# Minibinder designs against a DUF3293 domain-containing protein

The target is a DUF3293 domain-containing protein from Pseudomonadota.

Target sequence (possibly a single domain): MSRRRDDLARAYRRARYRVADGDAAFDMRIGEPCEPLRALMARRGVGRAAFLTACNPGSAPQSDDDNRAAQALLRAAVESAGFVVFDGAGLDPDGDWPPEPSLLVLGIDRERAAALAERFGQNAFVWLAADATPVLVWTGAPDDAGHG

Starting binder sequence: NKDIRRAIRFVKMAIGILDDIWEKLYKAREKSKDKKTSKKLSKLYRIVVKALNIALKVLIALEELDEEEEEEEEE

A model of the two together, with the target as the first chain:
Amino acid sequence: MSRRRDDLARAYRRARYRVADGDAAFDMRIGEPCEPLRALMARRGVGRAAFLTACNPGSAPQSDDDNRAAQALLRAAVESAGFVVFDGAGLDPDGDWPPEPSLLVLGIDRERAAALAERFGQNAFVWLAADATPVLVWTGAPDDAGHG
Amino acid sequence: NKDIRRAIRFVKMAIGILDDIWEKLYKAREKSKDKKTSKKLSKLYRIVVKALNIALKVLIALEELDEEEEEEEEE
């Protein structure tokens, strides 16, 4: 249980969280201030954001088609609620896993972001406050280590 | 097409209502201290999530149709 979460936390902290902003892109890392993100949030007049994905629920790989369908639902959910989004991806710096499509959702509050992450079966998500230093936030109880 | 655009507006309104229900159920489940109530809330939560996913699929399909019709009109 705690070893599995420790392994996931290590992987999530190593990951790069890429955001596409028009023709440009920038990468975020957990615990490191990100000036391009701070500038983006300032230009859009928001002091908070979340980096979310619907891909690979439970950190279990699934087909590209299933990930695409899940991500389309996430996008539709946040856009229909009126949030501005930017395309993004979670990246493994060593290439051990393929890029994971994601969304940067501007202006969303932390509780709603956590609820969305749980709704799409995610173990954690990346939370962003005005200082633009990404923070890993875990969803729910550590696990469902009971079978099933 | 005006009918497609009107349907998009209505399904977005329906999604908004379902989102409100979803948020209320999420919060109620998080606050519940009674196991039986928590299980009932979790069941209702999952049903509402299914309804949201269906409505979102309808929205996606309608937006695709609206885009296709705009492309045909431009020809």
């Amino acid at each position: 249980m705690s070893r599995r979460r420790d392994d996931l936390a290590r992987a999530y902290r190593r990951a790069r969280y890429r955001v596409a902003d028009g023709d440009a892109a920038f990468d975020m890392r957990i615990g490191e201030p990100c000036e391009p993100l701070r500038a983006l949030m300032a230009r859009r007049g928001v002091g908070r954001a979340a980096f979310l994905t619907a891909c690979n629920p439970g950190s279990a790989p699934q087909s590209d088609d299933d990930n695409r369908a899940a991500q389309a639902l996430l996008r539709a959910a946040v856009e229909s609620a009126g949030f501005v989004v930017f395309d993004g991806a979670g990246l493994d710096p060593d290439g051990d896993w393929p890029p994971e499509p994601s969304l940067l959702v501007l202006g969303i509050d932390r509780e709603r972001a956590a609820a969305l992450a749980e709704r799409f079966g995610q173990n954690a998500f990346v939370w962003l406050a005005a200082d633009a230093t990404p923070v890993l936030v875990w969803t729910g109880a550590p696990d469902d280590a009971g079978h099933g | 097409n005006k009918d497609i655009r009107r349907a998009i507006r209505f399904v977005k309104m329906a999604i908004g209502i379902l989102d409100d229900i979803w948020e209320k159920l999420y919060k109620a489940r998080e606050k519940s201290k009674d196991k039986k109530t928590s299980k009932k809330l979790s069941k209702l939560y999952r049903i509402v999530v299914k309804a949201l996913n269906i409505a979102l699929k309808v929205l996606i399909a309608l937006e695709e149709l609206d885009e296709e019709e705009e492309e045909e009109e431009e020809e």

No experimental data stand behind these structures or binding outcomes; all are computed predictions.

Design 1. E23M replaces a glutamate on binder helix 1 that forms a salt bridge with target R112. For this variant, the interface is predicted to bind better. M23 lies against target E111 and R112, and binder K27 gains a salt bridge to E111, while binder D19 loses its bridge to target R119. Methionine probably helps by covering the aliphatic stems of the target side chains and removing a negative charge near E111. This design becomes the parent sequence, the one that is mutated and used for comparison.

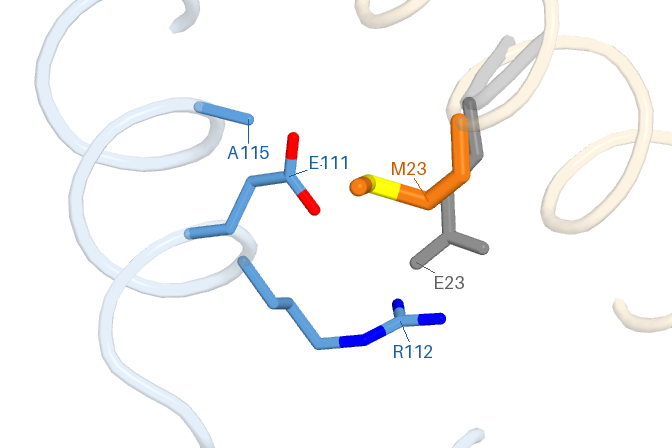
E23M beside target E111, R112 and A115, with the old side chain gray, the new one orange and target residues blue. Dashes in these pictures mark polar contacts in a single prediction; a bond that most other predictions lack is treated as absent in the text.

Design 2. L56E changes a leucine on binder helix 2 that rests on target A76 and A77. There is reason to expect that it makes binding neither stronger nor weaker. E56 still touches both alanines and pairs with target R119, while binder N53 meets target L73 and hydrogen-bonds to R119. These gains may only offset the cost of partly burying a charge. The parent sequence keeps L56.

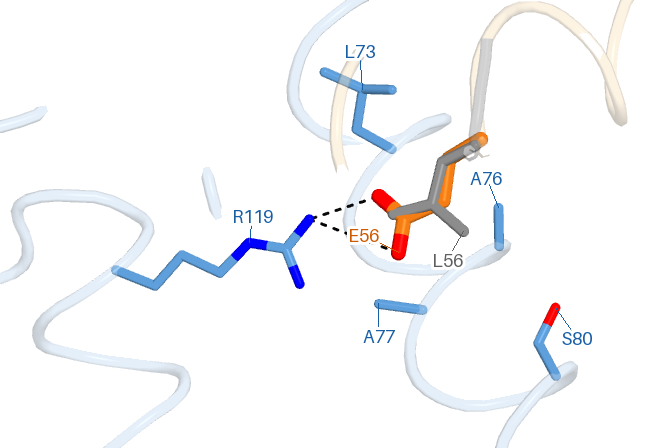
L56E with target L73, A76, A77 and R119.

Design 3. L56M puts methionine in place of the same leucine over target A76 and A77. After L56M, the binder is predicted to hold the target more loosely than the parent sequence does. The alanine contacts persist, and binder N53 gains a hydrogen bond to target R119, so the contacts do not explain the decline.

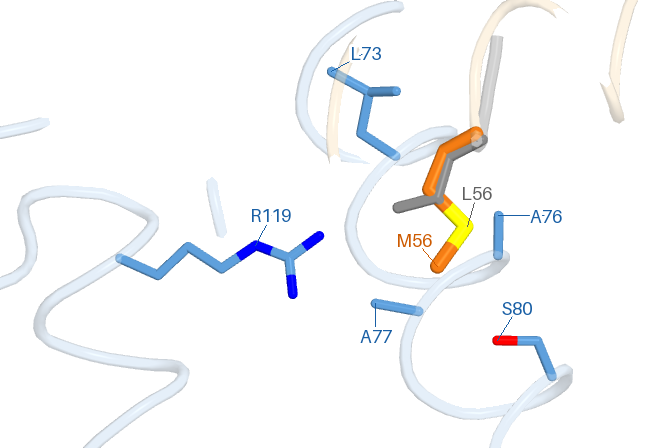
L56M near target A76, A77 and R119.

Design 4. K27D/L56N alters the lysine paired with target E111 and the leucine on target A76 and A77. For this variant, the interface is predicted to bind far worse. No reliable bound arrangement emerges, so the new contacts are unknown. Aspartate may repel E111, and asparagine may cover the alanines poorly, but their effects cannot be separated.

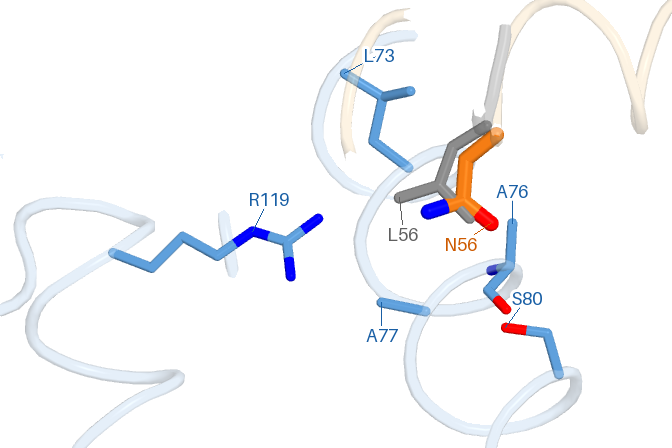
L56N with target A76, A77 and R119.

Design 5. M23V/R29Y replaces the methionine against target E111 and R112 and the arginine paired with target E118. There is reason to expect that this makes binding much weaker. The binder cannot be placed on the target with any certainty. Valine lacks methionine's reach and tyrosine lacks arginine's charge, and either could matter.

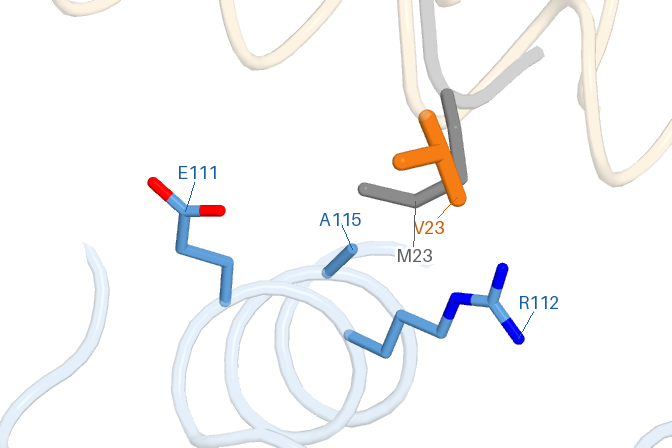
M23V beside target E111, R112 and A115.

Design 6. K27L/I60L changes the lysine paired with target E111 and an isoleucine that covers target A72, L73 and A76. After these mutations, the binder is expected to hold on more loosely than the parent sequence does. L27 touches E111 but cannot form a salt bridge, and L60 keeps the alanines but loses L73. Either loss could account for the result.

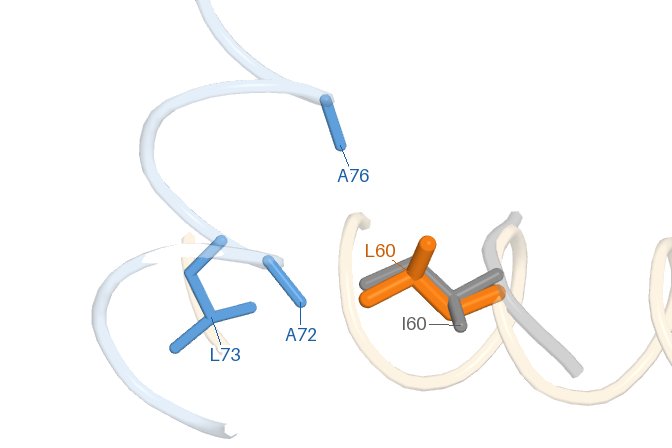
I60L with target A72, L73 and A76.

Design 7. Y26F removes the hydroxyl from a tyrosine lying against target E111 and A115. For the Y26F variant, the modelled interface binds no differently. F26 touches the same residues, which suggests that the ring does most of the work here. The parent sequence keeps Y26.

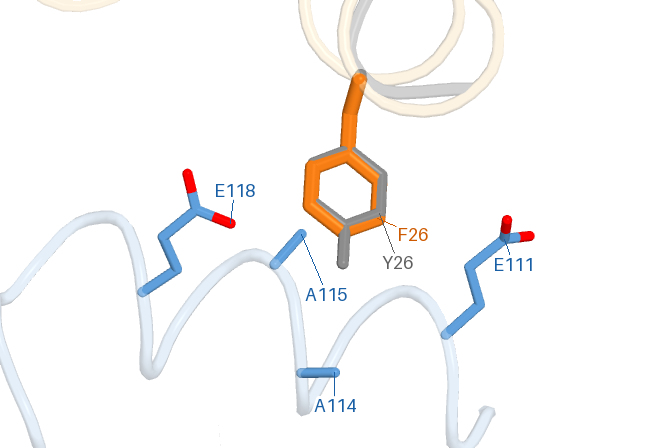
Y26F among target E111, A114, A115 and E118.

Design 8. V49E/K57F replaces a valine against target R119 and a lysine against target L73. There is reason to expect that the pair makes binding weaker. E49 touches R119 without forming a salt bridge, and F57 only grazes L73, although binder N53 gains a hydrogen bond to R119. An unpaired charge at a nonpolar contact may be costly, as may the reduced cover on L73.

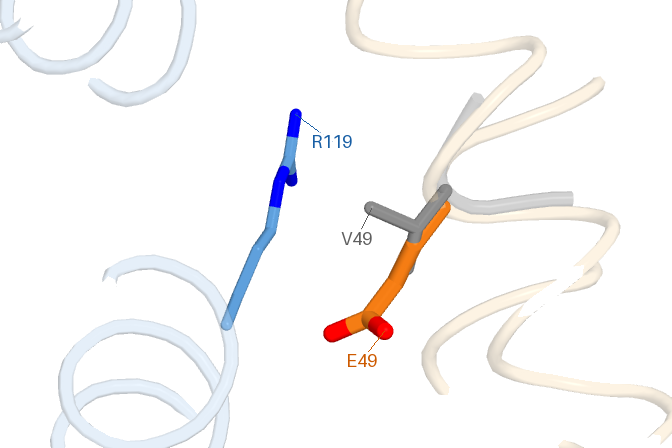
V49E next to target R119.

Design 9. W22F/L56N changes the tryptophan spanning target A115, L116 and R119 and the leucine on target A76 and A77. After both mutations, the binder is predicted to hold on far more loosely than the parent sequence does. F22 no longer reaches L116. N56 hydrogen-bonds to R119 but leaves A77, and binder I60 loses target L73. Thinner nonpolar contact along both binder helices is the likely cause.

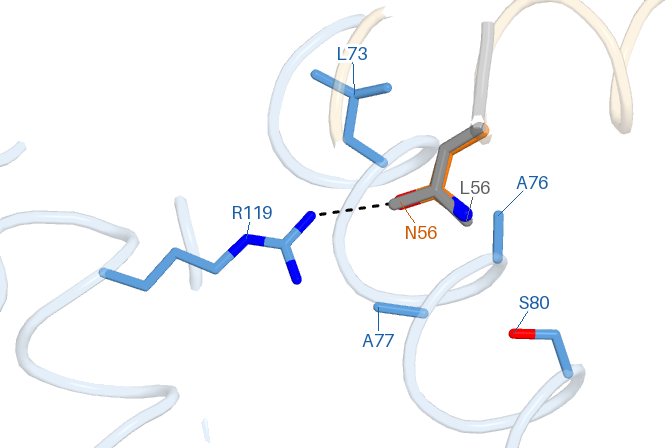
L56N near target L73, A76, A77 and R119.

Design 10. L56F substitutes an aromatic ring for the leucine on target A76 and A77. For this variant, the interface is predicted to bind worse. F56 keeps both alanines and reaches target S80. Binder Y26 gains target A114, and binder Y45 meets target E118 and hydrogen-bonds to the backbone of target A115. However, binder I60 comes away from target L73 and A76, so the bulky ring may shift the binder at its neighbor's expense.

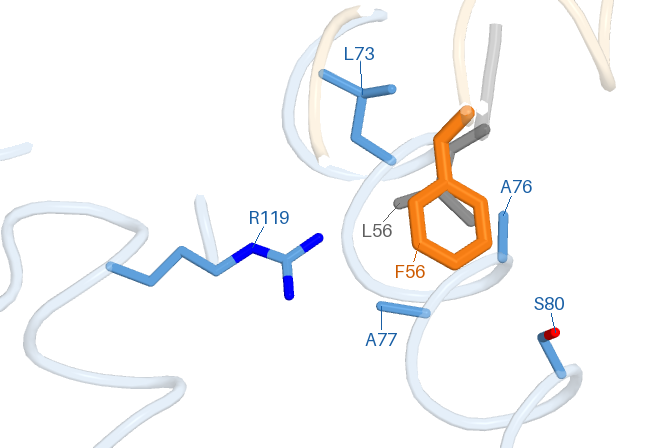
L56F with target A76, A77 and S80.

Design 11. L56A/I60M alters the two side chains that together cover target A72, L73, A76 and A77. There is reason to expect that this makes binding much weaker. A56 touches only L73, M60 touches only A72, and binder K57 loses L73. Leaving A76 and A77 uncovered probably contributes to the drop.

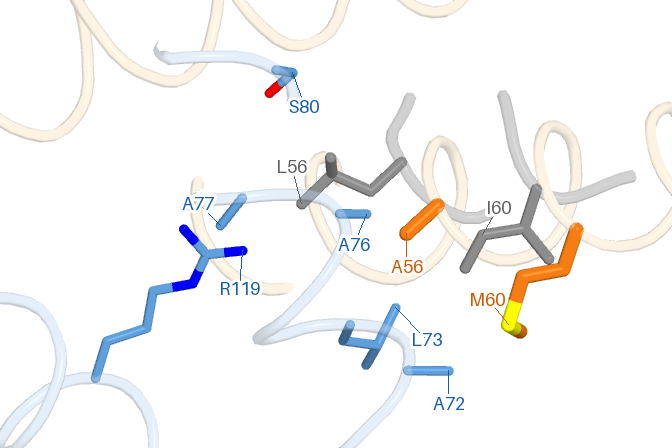
L56A/I60M with target A72, L73, A76 and A77.

Design 12. R29M/L52A replaces the arginine paired with target E118 and a leucine against target R119. After these mutations, the binder's computed hold is far looser than that of the parent sequence. M29 meets target P142 instead, and A52 hardly reaches R119. Binder D19 switches its salt bridge from target R112 to R119, and binder M23 loses R112. Binder Y26 now touches and hydrogen-bonds to E118, but this apparently cannot replace the lost charge pairing and packing.

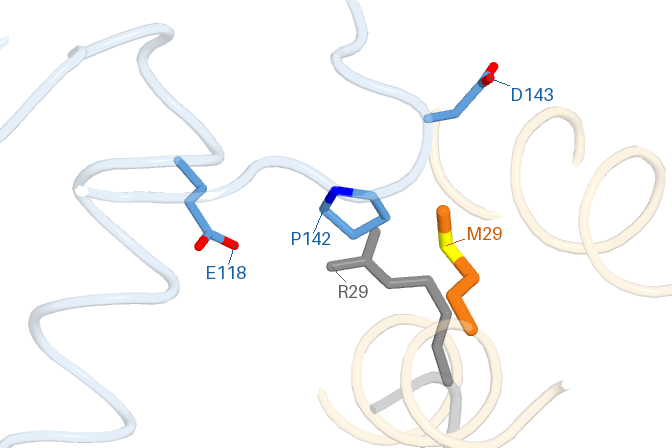
R29M near target E118, P142 and D143.

Design 13. W22Y/Y45W changes the tryptophan on target A115, L116 and R119 and a tyrosine that only skims target A115, E118 and R119. For this variant, the interface is predicted to bind no differently. Y22 loses L116 but hydrogen-bonds to the A115 backbone, and W45 settles against E118 and R119. Binder K27 loses its salt bridge to target E111. Gains and losses may cancel, and neither mutation is kept.

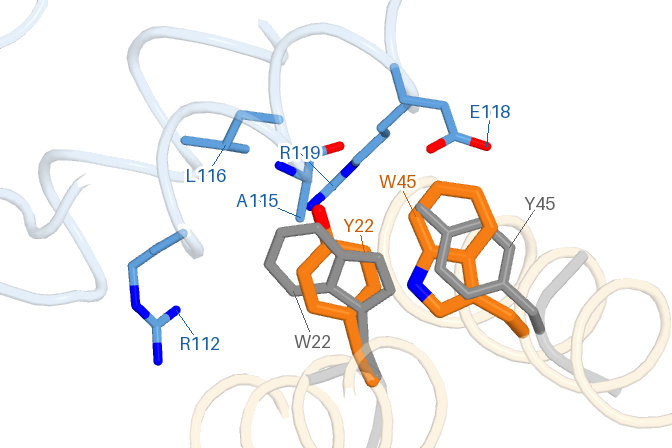
W22Y/Y45W with target A115, L116, E118 and R119.

Design 14. K57Y replaces the lysine that leans on target L73. There is reason to expect that it leaves binding neither stronger nor weaker. Y57 also rests on L73, so its ring seems to serve about as well as the lysine's aliphatic stem. The parent sequence is unchanged.

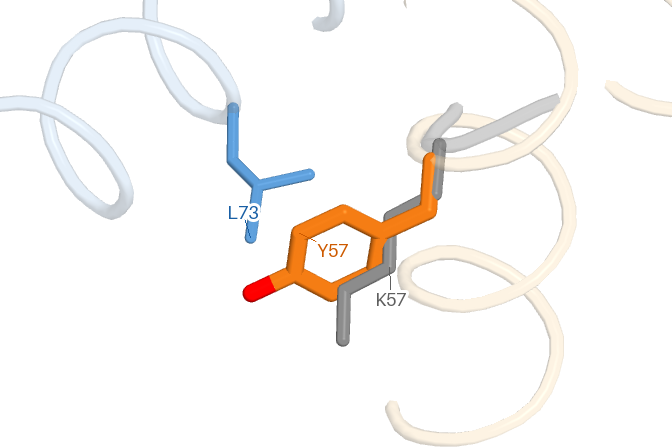
K57Y next to target L73.

Design 15. W22Q/L56V changes the tryptophan on target A115, L116 and R119 and the leucine on target A76 and A77. After this pair, the binder is expected to hold on far more loosely than the parent sequence does. Its position on the target is too uncertain to assign contacts. Losing the ring while shortening residue 56 plausibly removes support from both binder helices.

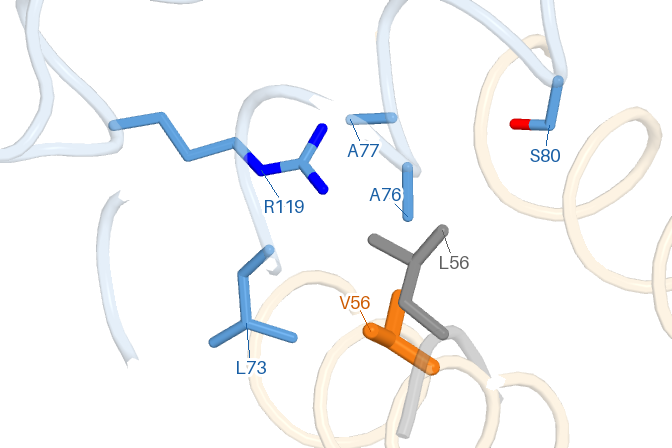
L56V, laid onto the parent sequence's pose, with target A76, A77 and R119.

Design 16. N53T/L56E replaces an asparagine in marginal contact with target L73 and R119 and the leucine on target A76 and A77. For this variant, the interface is predicted to bind better. T53 sits against L73 and hydrogen-bonds to R119, while E56 touches both alanines and forms a salt bridge with R119. L56E alone is neutral in design 2, so threonine makes the difference when E56 is present. Asparagine makes similar contacts in that design, so the reason is uncertain; the branched threonine may hold them more rigidly. This design becomes the parent sequence.

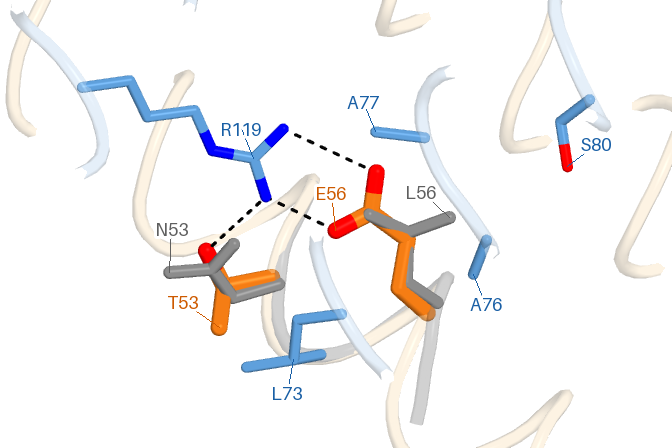
N53T/L56E with target L73, A76, A77 and R119.

Design 17. Y26F/I60M changes the tyrosine on target E111 and A115 and the isoleucine that now rests on target A72 and L73. There is reason to expect that this makes binding weaker. F26 adds target A114 and M60 adds target A76, which binder E56 loses. Y26F is neutral in design 7, which points tentatively to the flexible methionine, although the parent sequence differs between the two comparisons.

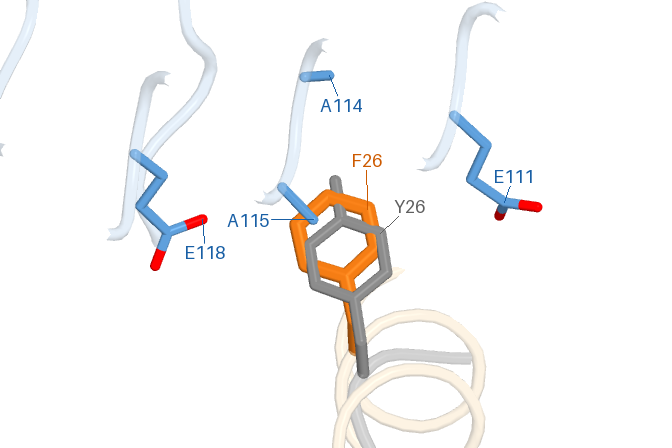
Y26F with target E111, A114, A115 and E118.

Design 18. I15V/E30K alters an isoleucine that only brushes target S80 and a glutamate close to the like-charged target E118. After these mutations, the binder is predicted to hold on more tightly than the parent sequence does. K30 forms a salt bridge with E118, V15 stays peripheral, and binder E56 loses target A76. Turning repulsion into attraction is the likeliest explanation, though neither mutation is tested alone. Both enter the parent sequence.

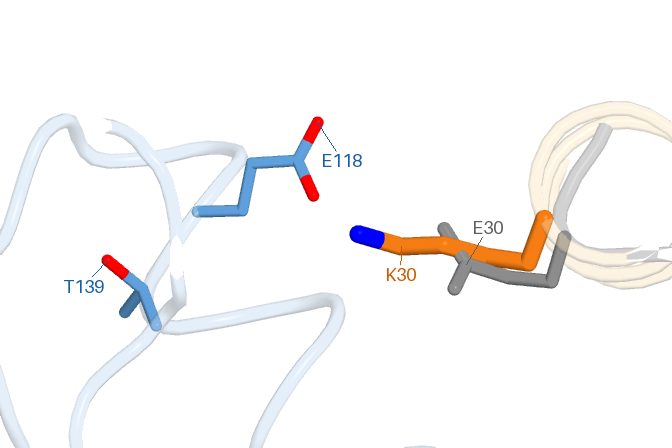
E30K near target E118 and T139.

Design 19. D20S/K24R changes two residues on binder helix 1 that have no lasting contact with the target. For this variant, the modelled interface binds no differently. S20 and R24 also stay out of the interface, which probably explains the result. Neither is kept.

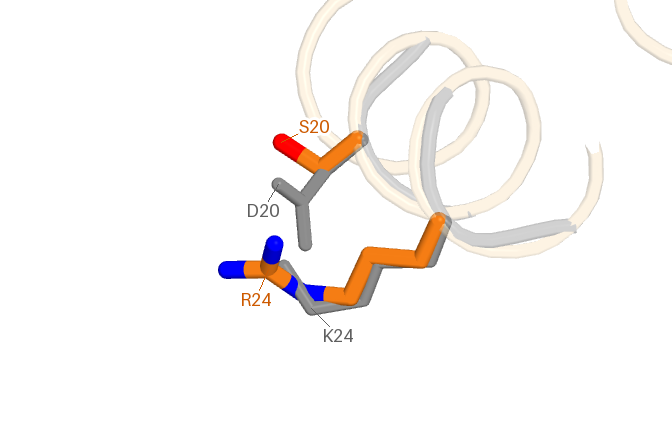
D20S/K24R, with no target residue close enough to be drawn.

The best design overall is design 18, which carries I15V/E23M/E30K/N53T/L56E. It is predicted to bind far better than the starting binder, and its interface is modelled with confidence.

Final binder sequence: NKDIRRAIRFVKMAVGILDDIWMKLYKARKKSKDKKTSKKLSKLYRIVVKALTIAEKVLIALEELDEEEEEEEEE

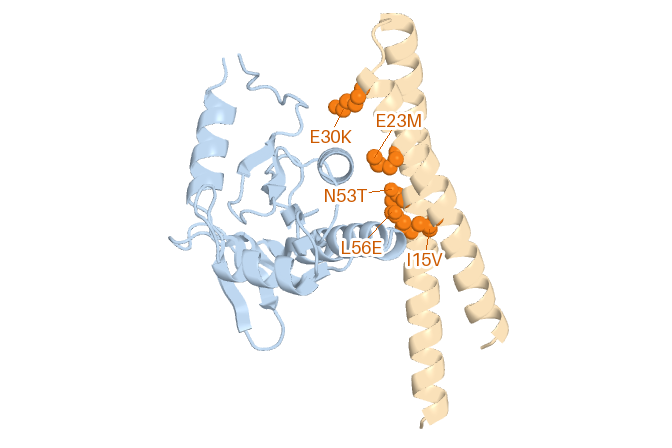
The final complex, with the target pale blue, the binder pale orange and the side chains that differ from the start as orange spheres.

Against the charged target helix that runs from E111 to R119, the predictions favor a binder with nonpolar side chains surrounded by complementary charges. Binder W22 and Y26 lay aromatic rings over target A115, and the long, uncharged M23 covers target R112 and A115. Around them, binder D19 pairs with target R112, binder K27 with target E111, and binder R29 and K30 with target E118. Target R119 appears best served by both kinds of chemistry: packing from binder W22, V49 and L52, a hydrogen bond from T53 and a salt bridge from E56.

On the nonpolar target patch of A72, L73, A76 and A77, the predictions favor isoleucine at binder position 60 and lysine or tyrosine at 57. Position 56 accepts leucine or glutamate and does best as glutamate alongside T53, while methionine and phenylalanine are disfavored. With less certainty, because the evidence comes from combined mutations, the predictions also argue against short side chains at binder positions 23, 52 and 56, losing the ring at 22, removing the positive charge at 27 or 29, and placing an acid at 30 or 49. Added contacts alone do not ensure better predicted binding, especially when they displace existing packing.